The target is HpaR, the homoprotocatechuate degradation operon regulator from Alphaproteobacteria; the chain used here may be one domain of it. The binder is a minibinder of 89 residues. No binding was measured here: every structure and every binding effect below is a computer prediction.

Target sequence: MTTPDPDRPDAGARTRPDLPETSRSLPIVMLRARETMMAPIRQMLQKVDVTEQQWRVLRVLDERGTLDPKDLAQAACLLNPSLTRIMQHLERKGLIRRKDHPSDRRKVLLDITPEGVALLRAAAPESQAIFARLEEQLGRDKVERLLDLLNELSGLELD

Starting design: SPTDGMNPREEKEFAGALLRLALRAIEDAAEEGTEEADERLIRLRPVVLNAARPLPYFRQVVEELIAEARRLGRSESVMAVLEEFLRSA

This is the structural model for those sequences.
Amino acid sequence: MTTPDPDRPDAGARTRPDLPETSRSLPIVMLRARETMMAPIRQMLQKVDVTEQQWRVLRVLDERGTLDPKDLAQAACLLNPSLTRIMQHLERKGLIRRKDHPSDRRKVLLDITPEGVALLRAAAPESQAIFARLEEQLGRDKVERLLDLLNELSGLELD
Amino acid sequence: SPTDGMNPREEKEFAGALLRLALRAIEDAAEEGTEEADERLIRLRPVVLNAARPLPYFRQVVEELIAEARRLGRSESVMAVLEEFLRSA
Repeated sequence: MTTPDPDRPDAGARTRPDLPETSRSLPIVMLRARETMMAPIRQMLQKVDVTEQQWRVLRVLDERGTLDPKDLAQAACLLNPSLTRIMQHLERKGLIRRKDHPSDRRKVLLDITPEGVALLRAAAPESQAIFARLEEQLGRDKVERLLDLLNELSGLELD
Repeated sequence: SPTDGMNPREEKEFAGALLRLALRAIEDAAEEGTEEADERLIRLRPVVLNAARPLPYFRQVVEELIAEARRLGRSESVMAVLEEFLRSA
């Protein structure tokens, strides 16, 4: 609420003309919304002993099948150095495996193991319950429209 | 349900994968030997058992894993865990 108070020096400075309020800044609002969703998901992930980034790698491999590290990092929204550490952890746990590239033995391919798939499926009921609570509060139509808009945003080229 | 859309062969493979996941975690925690590793097992074990135990093939898969472990000469700690899973069946 803005008030015309001459003693309040920041009425105009509260929402500077060259920058929007943080509540209307798309990157900041997206970050806040992401944290709302991730809080219960992190609790679920603790139970199966994987981090959010490890979970994304497993989900991408399960969905897309065998990938090289570059494609996997891109699909999982990870920087390449982060992916190297994540691959080591997931291999040690037996949740992913390396495969030889069919045409170049110097290249590595990555695949999810049956144990990795089983971990995802064992966590699925709690994951589904989290998203069901979201749908109860927003309504299915709003969730679908939000997904459509975010997927459209993700497809833009803003460079 | 974790098994929605699975045929009986897929359900059996899923139960086996869950139990192998648990066995690896137990072996890793024993090797690490820390309180943190024990806490991870406490959180993981019920997730695995709640997903695996309702499956119609849970007991059969545990019995097959016991037979395989004996053939391969697996450790007493592996055998003790498998026998505990059988009691959960």

In the modelled complex, two binder helices and the loop before them face the target. Along helix 1, binder Phe14, Leu18 and Leu21 lie against target Ala118, Arg121 and Leu119. Binder Ala17 sits by target Pro114 and Glu115, binder Arg20 forms a salt bridge with target Glu115, and binder Arg24 reaches target Lys93 and Gly94. On helix 2, binder Arg40 pairs with target Asp49, binder Arg43 hydrogen-bonds to the backbone of target Gln46, and binder Val47 and Ala51 meet target Ala122. In the loop, binder Pro2 makes a backbone hydrogen bond to target Arg121, which binder Met6 also touches.

Each candidate below changes the working design, the best found so far. Try to guess each outcome from the edit before reading on.

## Candidate 1: D4E

This edit lengthens an acidic side chain in the binder's first loop. With D4E applied, binding to the target is presumably maintained, and the working design stays as it is. Binder Asp4 only grazes target Arg121, and Glu4 does the same. The charge is unchanged, so a similar result is plausible.

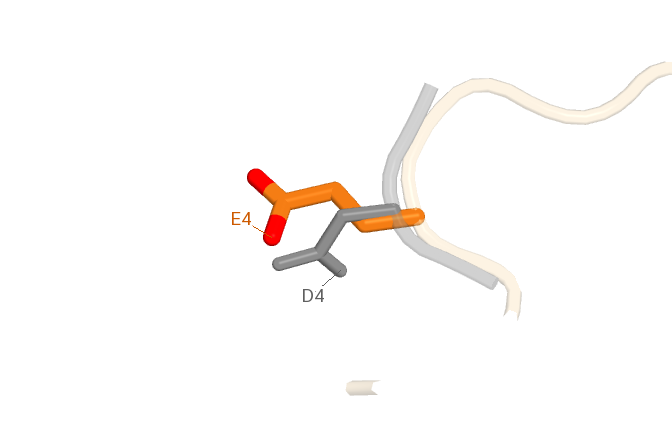
Close-up of D4E, old side chain gray and new one orange; target residues are colored blue, but none is close enough to be drawn. The close-ups each come from a single predicted structure, whose polar contacts are dashed; some don't hold up in repeat predictions, and the text doesn't count them.

## Candidate 2: R24I

On helix 1, a long, charged arginine becomes a shorter, greasy isoleucine. Per the run, R24I appears to compromise binding badly, and the edit is dropped. Binder Arg24 lies along target Lys93 and Gly94; with Ile24 the model no longer places the binder reliably, so there are no new contacts to read. Isoleucine's shorter reach and lack of any hydrogen-bonding group may be the problem.

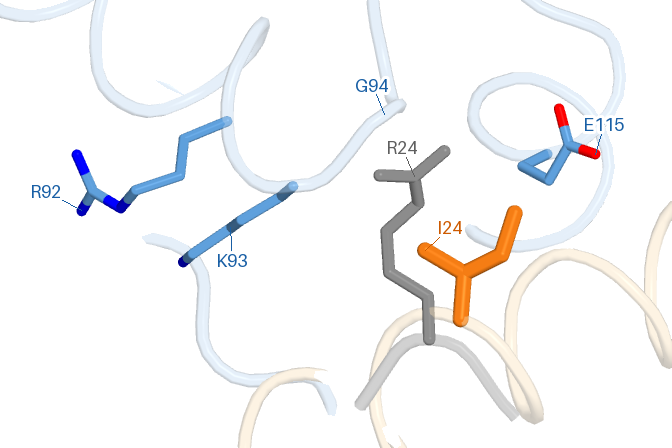
R24I laid onto the earlier design's pose, with target Arg92, Lys93, Gly94 and Glu115.

## Candidate 3: A17Y + V47Y

Two tyrosines go in, one on helix 1 and one on helix 2. Engineered into the working design, A17Y + V47Y is predicted to loosen binding to the target greatly, so neither edit is kept. Binder Ala17 rests on target Pro114 and Glu115, and binder Val47 on target Ala122; the double variant has no dependable pose. Tyrosine is far bulkier than either residue, so crowding is a fair guess, but the pair cannot say at which site.

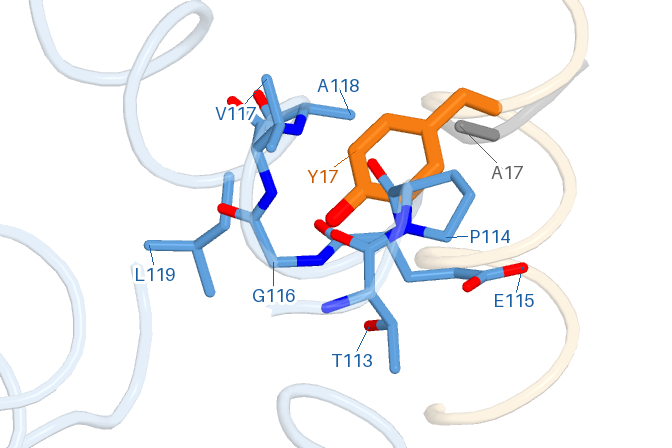
A17Y laid onto the earlier design's pose, with target residues Thr113 through Leu119.

## Candidate 4: A17V

The same alanine on helix 1 now becomes valine, a much smaller step up in size. The affinity conferred by A17V is predicted to trail that of the working design by a wide margin, and Ala17 stays. Again the modelled placement against target Pro114 and Glu115 is lost. Since even a modest gain in bulk does this, the likely inference is that there is little spare room here.

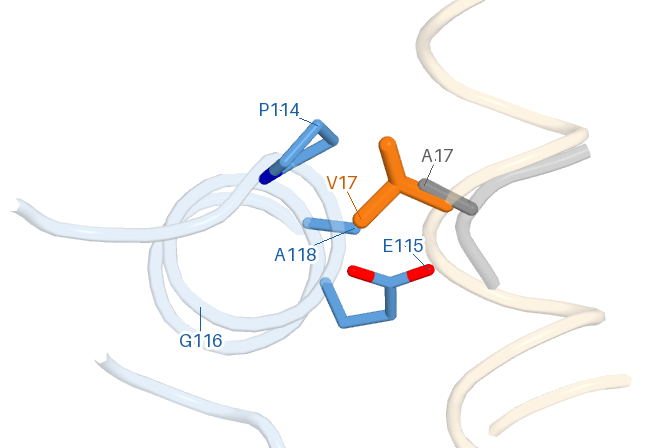
A17V laid onto the earlier design's pose, with target Pro114, Glu115, Gly116 and Ala118.

## Candidate 5: E84R

On helix 4, an acidic residue becomes a basic one. With E84R applied, binding to the target is presumably enhanced, and strongly; the edit is carried forward. Neither binder Glu84 nor Arg84 has a lasting contact with the target, so the interface does not explain the gain. An effect on the binder's own fold or overall charge is possible, but not shown.

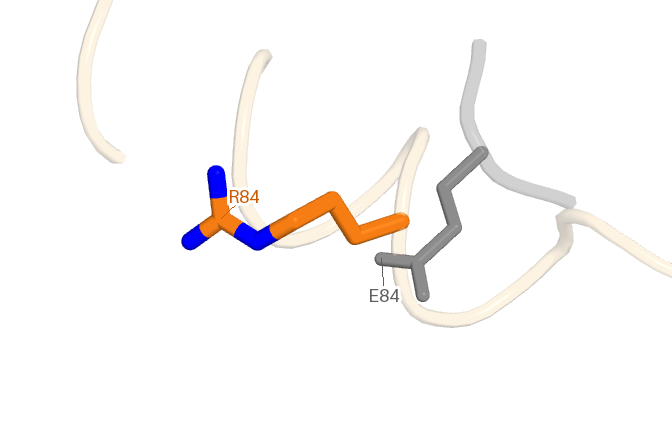
Close-up of E84R, the old binder laid onto the new pose; no target residue is close enough to be drawn.

## Candidate 6: R20T + R24Q

Two arginines on helix 1 become shorter, uncharged polar residues. Per the run, R20T + R24Q appears to compromise binding severely, and the working design is unchanged. Binder Arg20 holds a salt bridge with target Glu115, while the side chain of binder Arg24 hydrogen-bonds to the backbone of target Lys93. The variant has no trustworthy pose. Threonine cannot replace the charge pairing, and glutamine is shorter than arginine; the two losses are not separated.

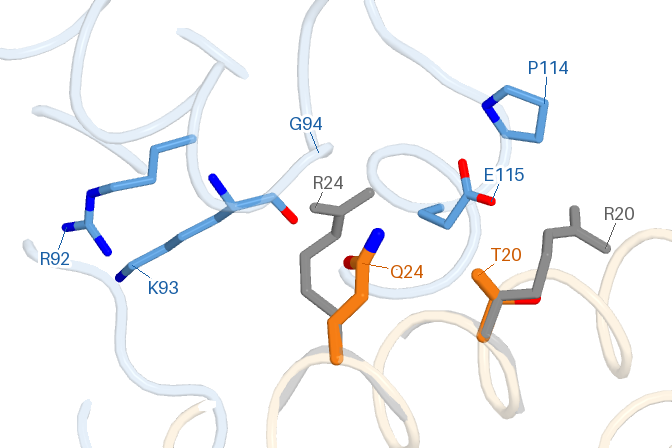
R20T + R24Q laid onto the earlier design's pose, with target Arg92, Lys93, Gly94, Pro114 and Glu115.

## Candidate 7: V62T

On helix 3, a greasy valine becomes a threonine of nearly the same size. Engineered into the working design, V62T is predicted to tighten binding to the target, a plain gain, and it joins the working design. Residue 62 of the binder has no lasting target contact before or after, so the contacts leave this result unexplained.

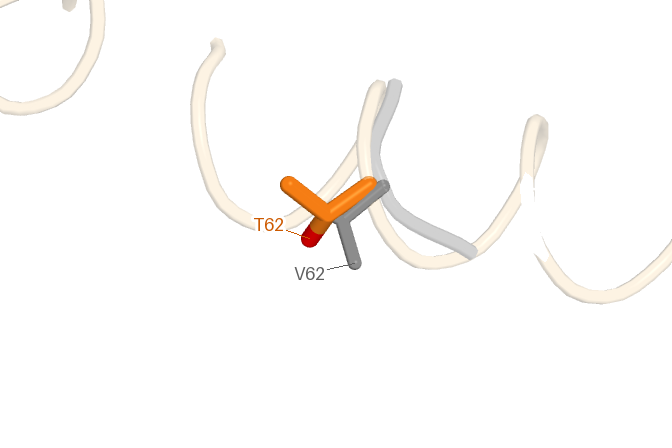
Close-up of V62T; no target residue is close enough to be drawn.

## Candidate 8: P46H

In helix 2, a proline becomes a histidine. The affinity conferred by P46H is predicted to trail that of the working design by a wide margin, so Pro46 stays. Neither side chain reaches the target steadily. The model even gains a backbone hydrogen bond between binder Leu44 and target Lys47, which makes the loss harder to explain from contacts.

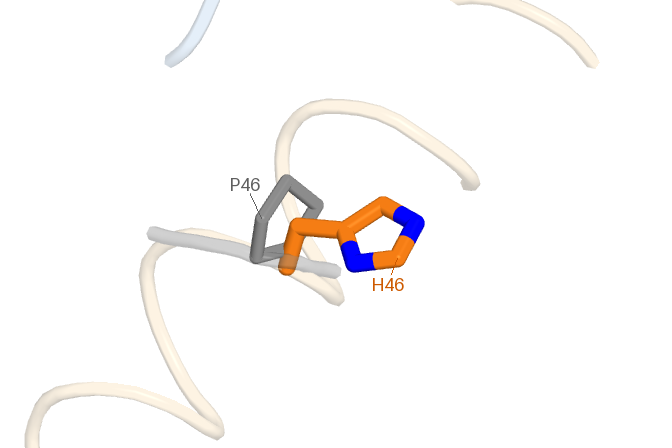
Close-up of P46H; no target residue is close enough to be drawn.

## Candidate 9: L23Q

On helix 1, a greasy leucine becomes a polar glutamine of similar size. With L23Q applied, binding to the target is presumably much reduced, and the edit is not kept. Binder residue 23 has no steady target contact in either version. Leu23 may help hold the binder's own helices together, where a polar side chain would suit poorly, but the contacts cannot confirm it.

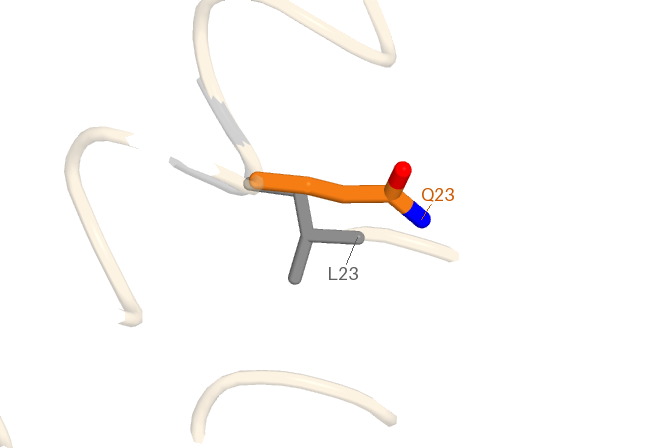
Close-up of L23Q; no target residue is close enough to be drawn.

## Candidate 10: D4E + L44Y

The loop edit returns, joined by a leucine-to-tyrosine change on helix 2. Per the run, D4E + L44Y appears to compromise binding heavily, and the working design stands. Binder residue 4 keeps its backbone hydrogen bond to target Arg121, and binder Tyr44 still rests on target Val48. Elsewhere, binder Arg24 loses a hydrogen bond to the backbone of target Arg92, and binder Arg43 loses touch with target Lys47. D4E alone was neutral in the starting design, so suspicion falls on the bulkier Tyr44, without proof.

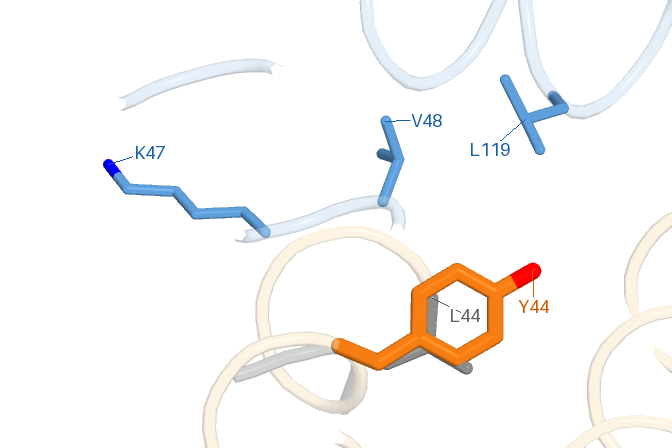
Close-up of L44Y, with target Lys47, Val48 and Leu119.

## Candidate 11: D4E + R45I

D4E comes back once more, now with a charged arginine on helix 2 turned into a greasy isoleucine. Engineered into the working design, D4E + R45I is predicted to tighten binding to the target, a plain gain, and both edits are carried forward. The contacts are mixed: binder residue 4 drops to a glancing touch on target Arg121, binder Arg40 packs less on target Asp49, and binder Leu44 gains a backbone hydrogen bond with target Lys47. Residue 45 itself has no steady contact. Given D4E's earlier neutral result, R45I is the likelier source, though it was never tried alone.

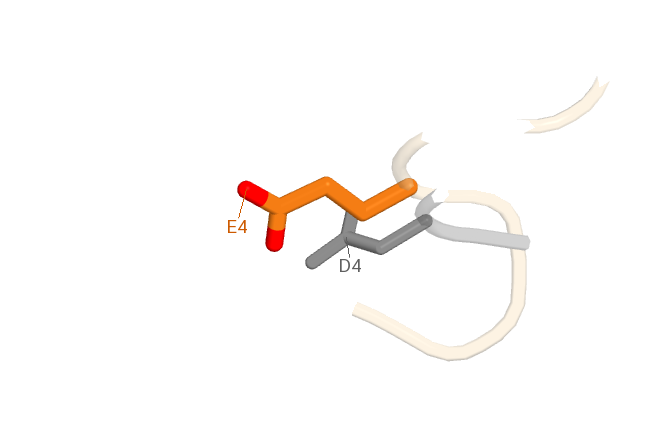
Close-up of D4E; no target residue is close enough to be drawn.

## Candidate 12: F14Y + R20F

On helix 1, phenylalanine gains a hydroxyl and an arginine becomes phenylalanine. The affinity conferred by F14Y + R20F is predicted to trail that of the working design by far, and neither edit is kept. Binder Tyr14 still covers target Ala118 and Arg121. Binder Phe20 still touches target Glu115 but, being uncharged, cannot form the salt bridge. The salt bridge from binder Arg40 to target Asp49 disappears too. Losing charge pairing is a reasonable explanation, though F14Y may contribute.

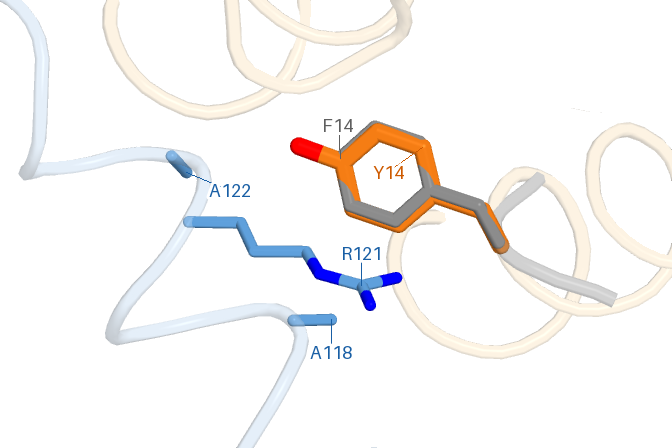
Close-up of F14Y, with target Ala118, Arg121 and Ala122.

## Candidate 13: P2K + R24Y

A loop proline becomes lysine, and the arginine at 24 becomes tyrosine. With P2K + R24Y applied, binding to the target is presumably greatly reduced, and the working design remains. Binder Pro2 had a backbone hydrogen bond to target Arg121 and lay against target Pro125; the side chain of binder Arg24 hydrogen-bonded to the backbone of target Arg92 and Lys93. The variant has no reliable pose. Lys2 may add repulsion near positively charged Arg121, but either edit could be to blame.

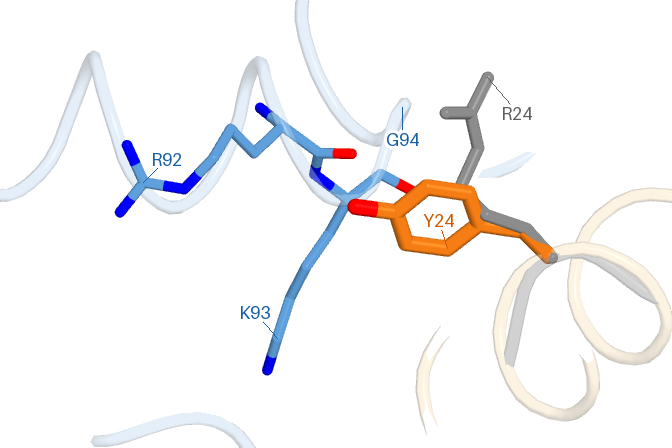
R24Y laid onto the earlier design's pose, with target Arg92, Lys93 and Gly94.

## Candidate 14: L18Y + L44Q

Two leucines, one on each contacting helix, become tyrosine and glutamine. Per the run, L18Y + L44Q appears to compromise binding severely, and both leucines stay. Binder Tyr18 still meets target Ala118, but binder Gln44 leaves target Val48 for Lys47 and loses the backbone hydrogen bond there. The salt bridge from binder Arg40 to target Asp49 also goes. Polar glutamine probably suits greasy Val48 less well, though L18Y's share is unknown.

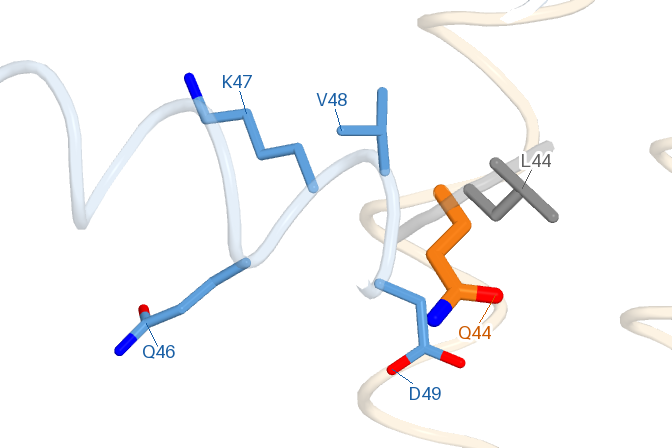
Close-up of L44Q, with target Gln46, Lys47, Val48 and Asp49.

## Candidate 15: F14M + L18K

On helix 1, phenylalanine becomes methionine and leucine becomes lysine. Engineered into the working design, F14M + L18K is predicted to loosen binding to the target drastically, and the edits are dropped. Both original side chains rest on target Ala118, and binder Phe14 also covers target Arg121; the variant's pose cannot be trusted. A charged lysine facing small, greasy Ala118 is a likely mismatch, but the edits are not separated.

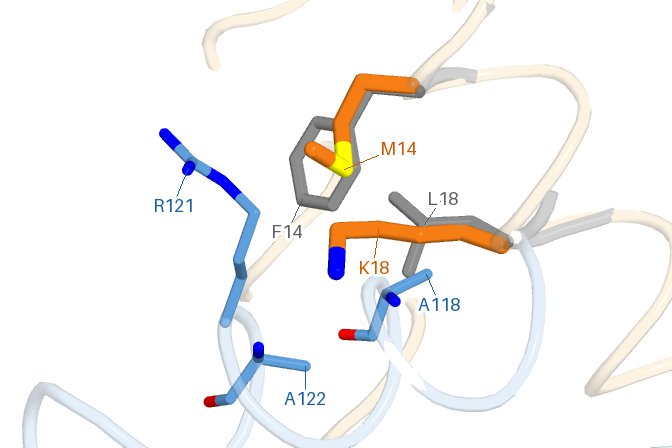
F14M + L18K laid onto the earlier design's pose, with target Ala118, Arg121 and Ala122.

## Candidate 16: F14D + L18F

The same two positions change again, to aspartate and phenylalanine. The affinity conferred by F14D + L18F is predicted to trail that of the working design by a wide margin, so Phe14 and Leu18 remain. Binder Asp14 does form a salt bridge with target Arg121, and binder Phe18 keeps target Ala118. Yet Asp14 gives up its own contact with Ala118, and binder Pro2, Met6 and Val47 each lose a contact. The new charge pair seemingly does not repay the lost greasy surface.

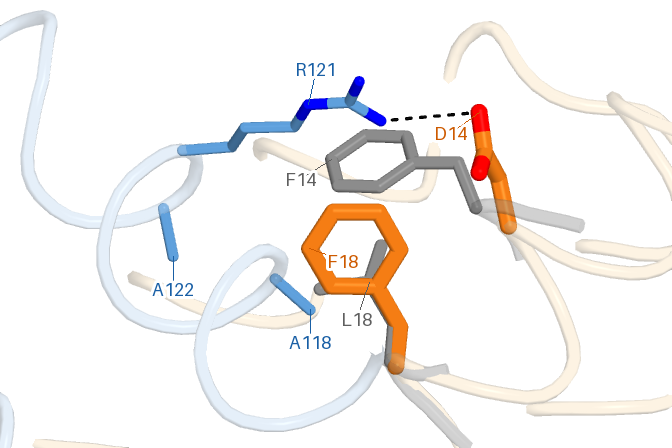
Close-up of F14D + L18F, with target Ala118, Arg121 and Ala122.

## Candidate 17: R40Y

On helix 2, a charged arginine becomes an aromatic tyrosine. With R40Y applied, binding to the target is presumably much reduced, and Arg40 stays. Binder Tyr40 touches target Val48 and Asp49, but the salt bridge with Asp49 is gone, as is the backbone hydrogen bond between binder Leu44 and target Lys47. Tyrosine carries no positive charge, so added contact likely fails to make up for the lost pairing.

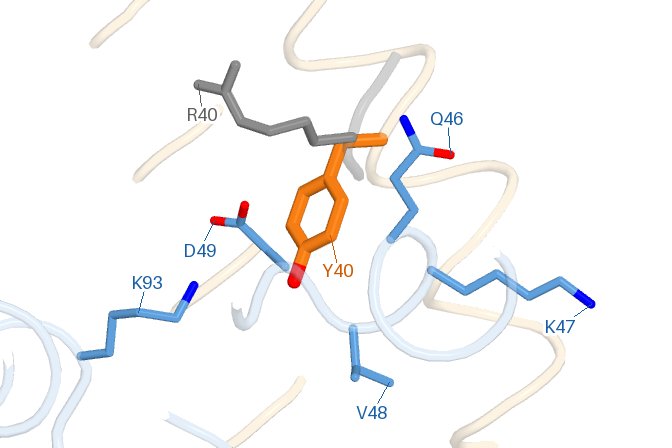
Close-up of R40Y, with target Gln46, Lys47, Val48, Asp49 and Lys93.

## Candidate 18: E4M

The loop glutamate carried by the working design becomes an uncharged methionine. Per the run, E4M appears to be neutral, and Glu4 is kept. Both side chains merely graze target Arg121, so there is little contact to gain or lose.

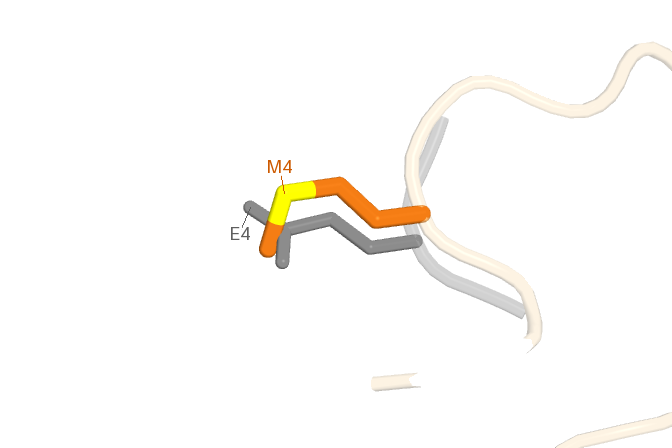
Close-up of E4M; no target residue is close enough to be drawn.

## What this target wants

The overall best is the working design carrying D4E, R45I, V62T and E84R, with predicted binding far stronger than the start.

Final design: SPTEGMNPREEKEFAGALLRLALRAIEDAAEEGTEEADERLIRLIPVVLNAARPLPYFRQVTEELIAEARRLGRSESVMAVLERFLRSA

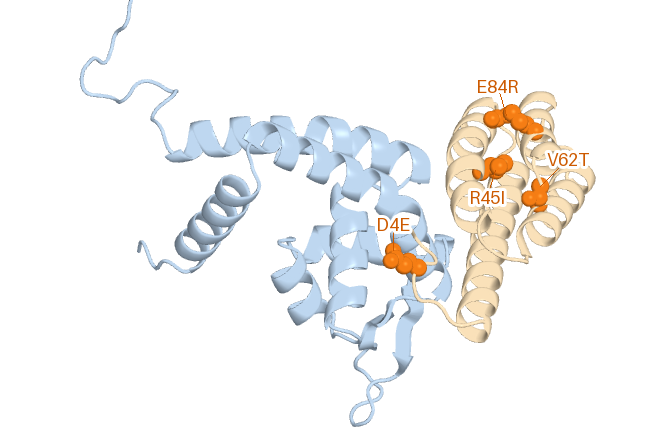
The whole final complex, target pale blue and binder pale orange, with the side chains that differ from the start as orange spheres.

The predictions favor positive charge opposite the target's acidic residues. Arg40 facing target Asp49 has the clearest support, since R40Y failed alone. Arg20 facing target Glu115 fits the same idea, but was changed only in pairs. Position 24 favors arginine, reaching the backbone of target Arg92 and Lys93: isoleucine failed alone, and glutamine and tyrosine failed in pairs.

Position 17 favors alanine, as even valine is predicted to cost a great deal beside target Pro114 and Glu115. Phe14 and Leu18 against target Ala118, and Leu44 against target Val48, are best left greasy and unchanged. Every replacement tried there came in a losing pair, so how much each position matters is uncertain. Position 4 is tolerant: it barely meets the target, and acidic or greasy side chains score alike in the predictions.

Away from the interface, E84R and V62T are predicted to help, and R45I probably does, while P46H and L23Q are predicted to hurt. Contacts explain none of these, so residues that never touch the target still deserve testing. What to avoid is extra bulk at 17, loss of charge at 40, and trading away arginine at 24.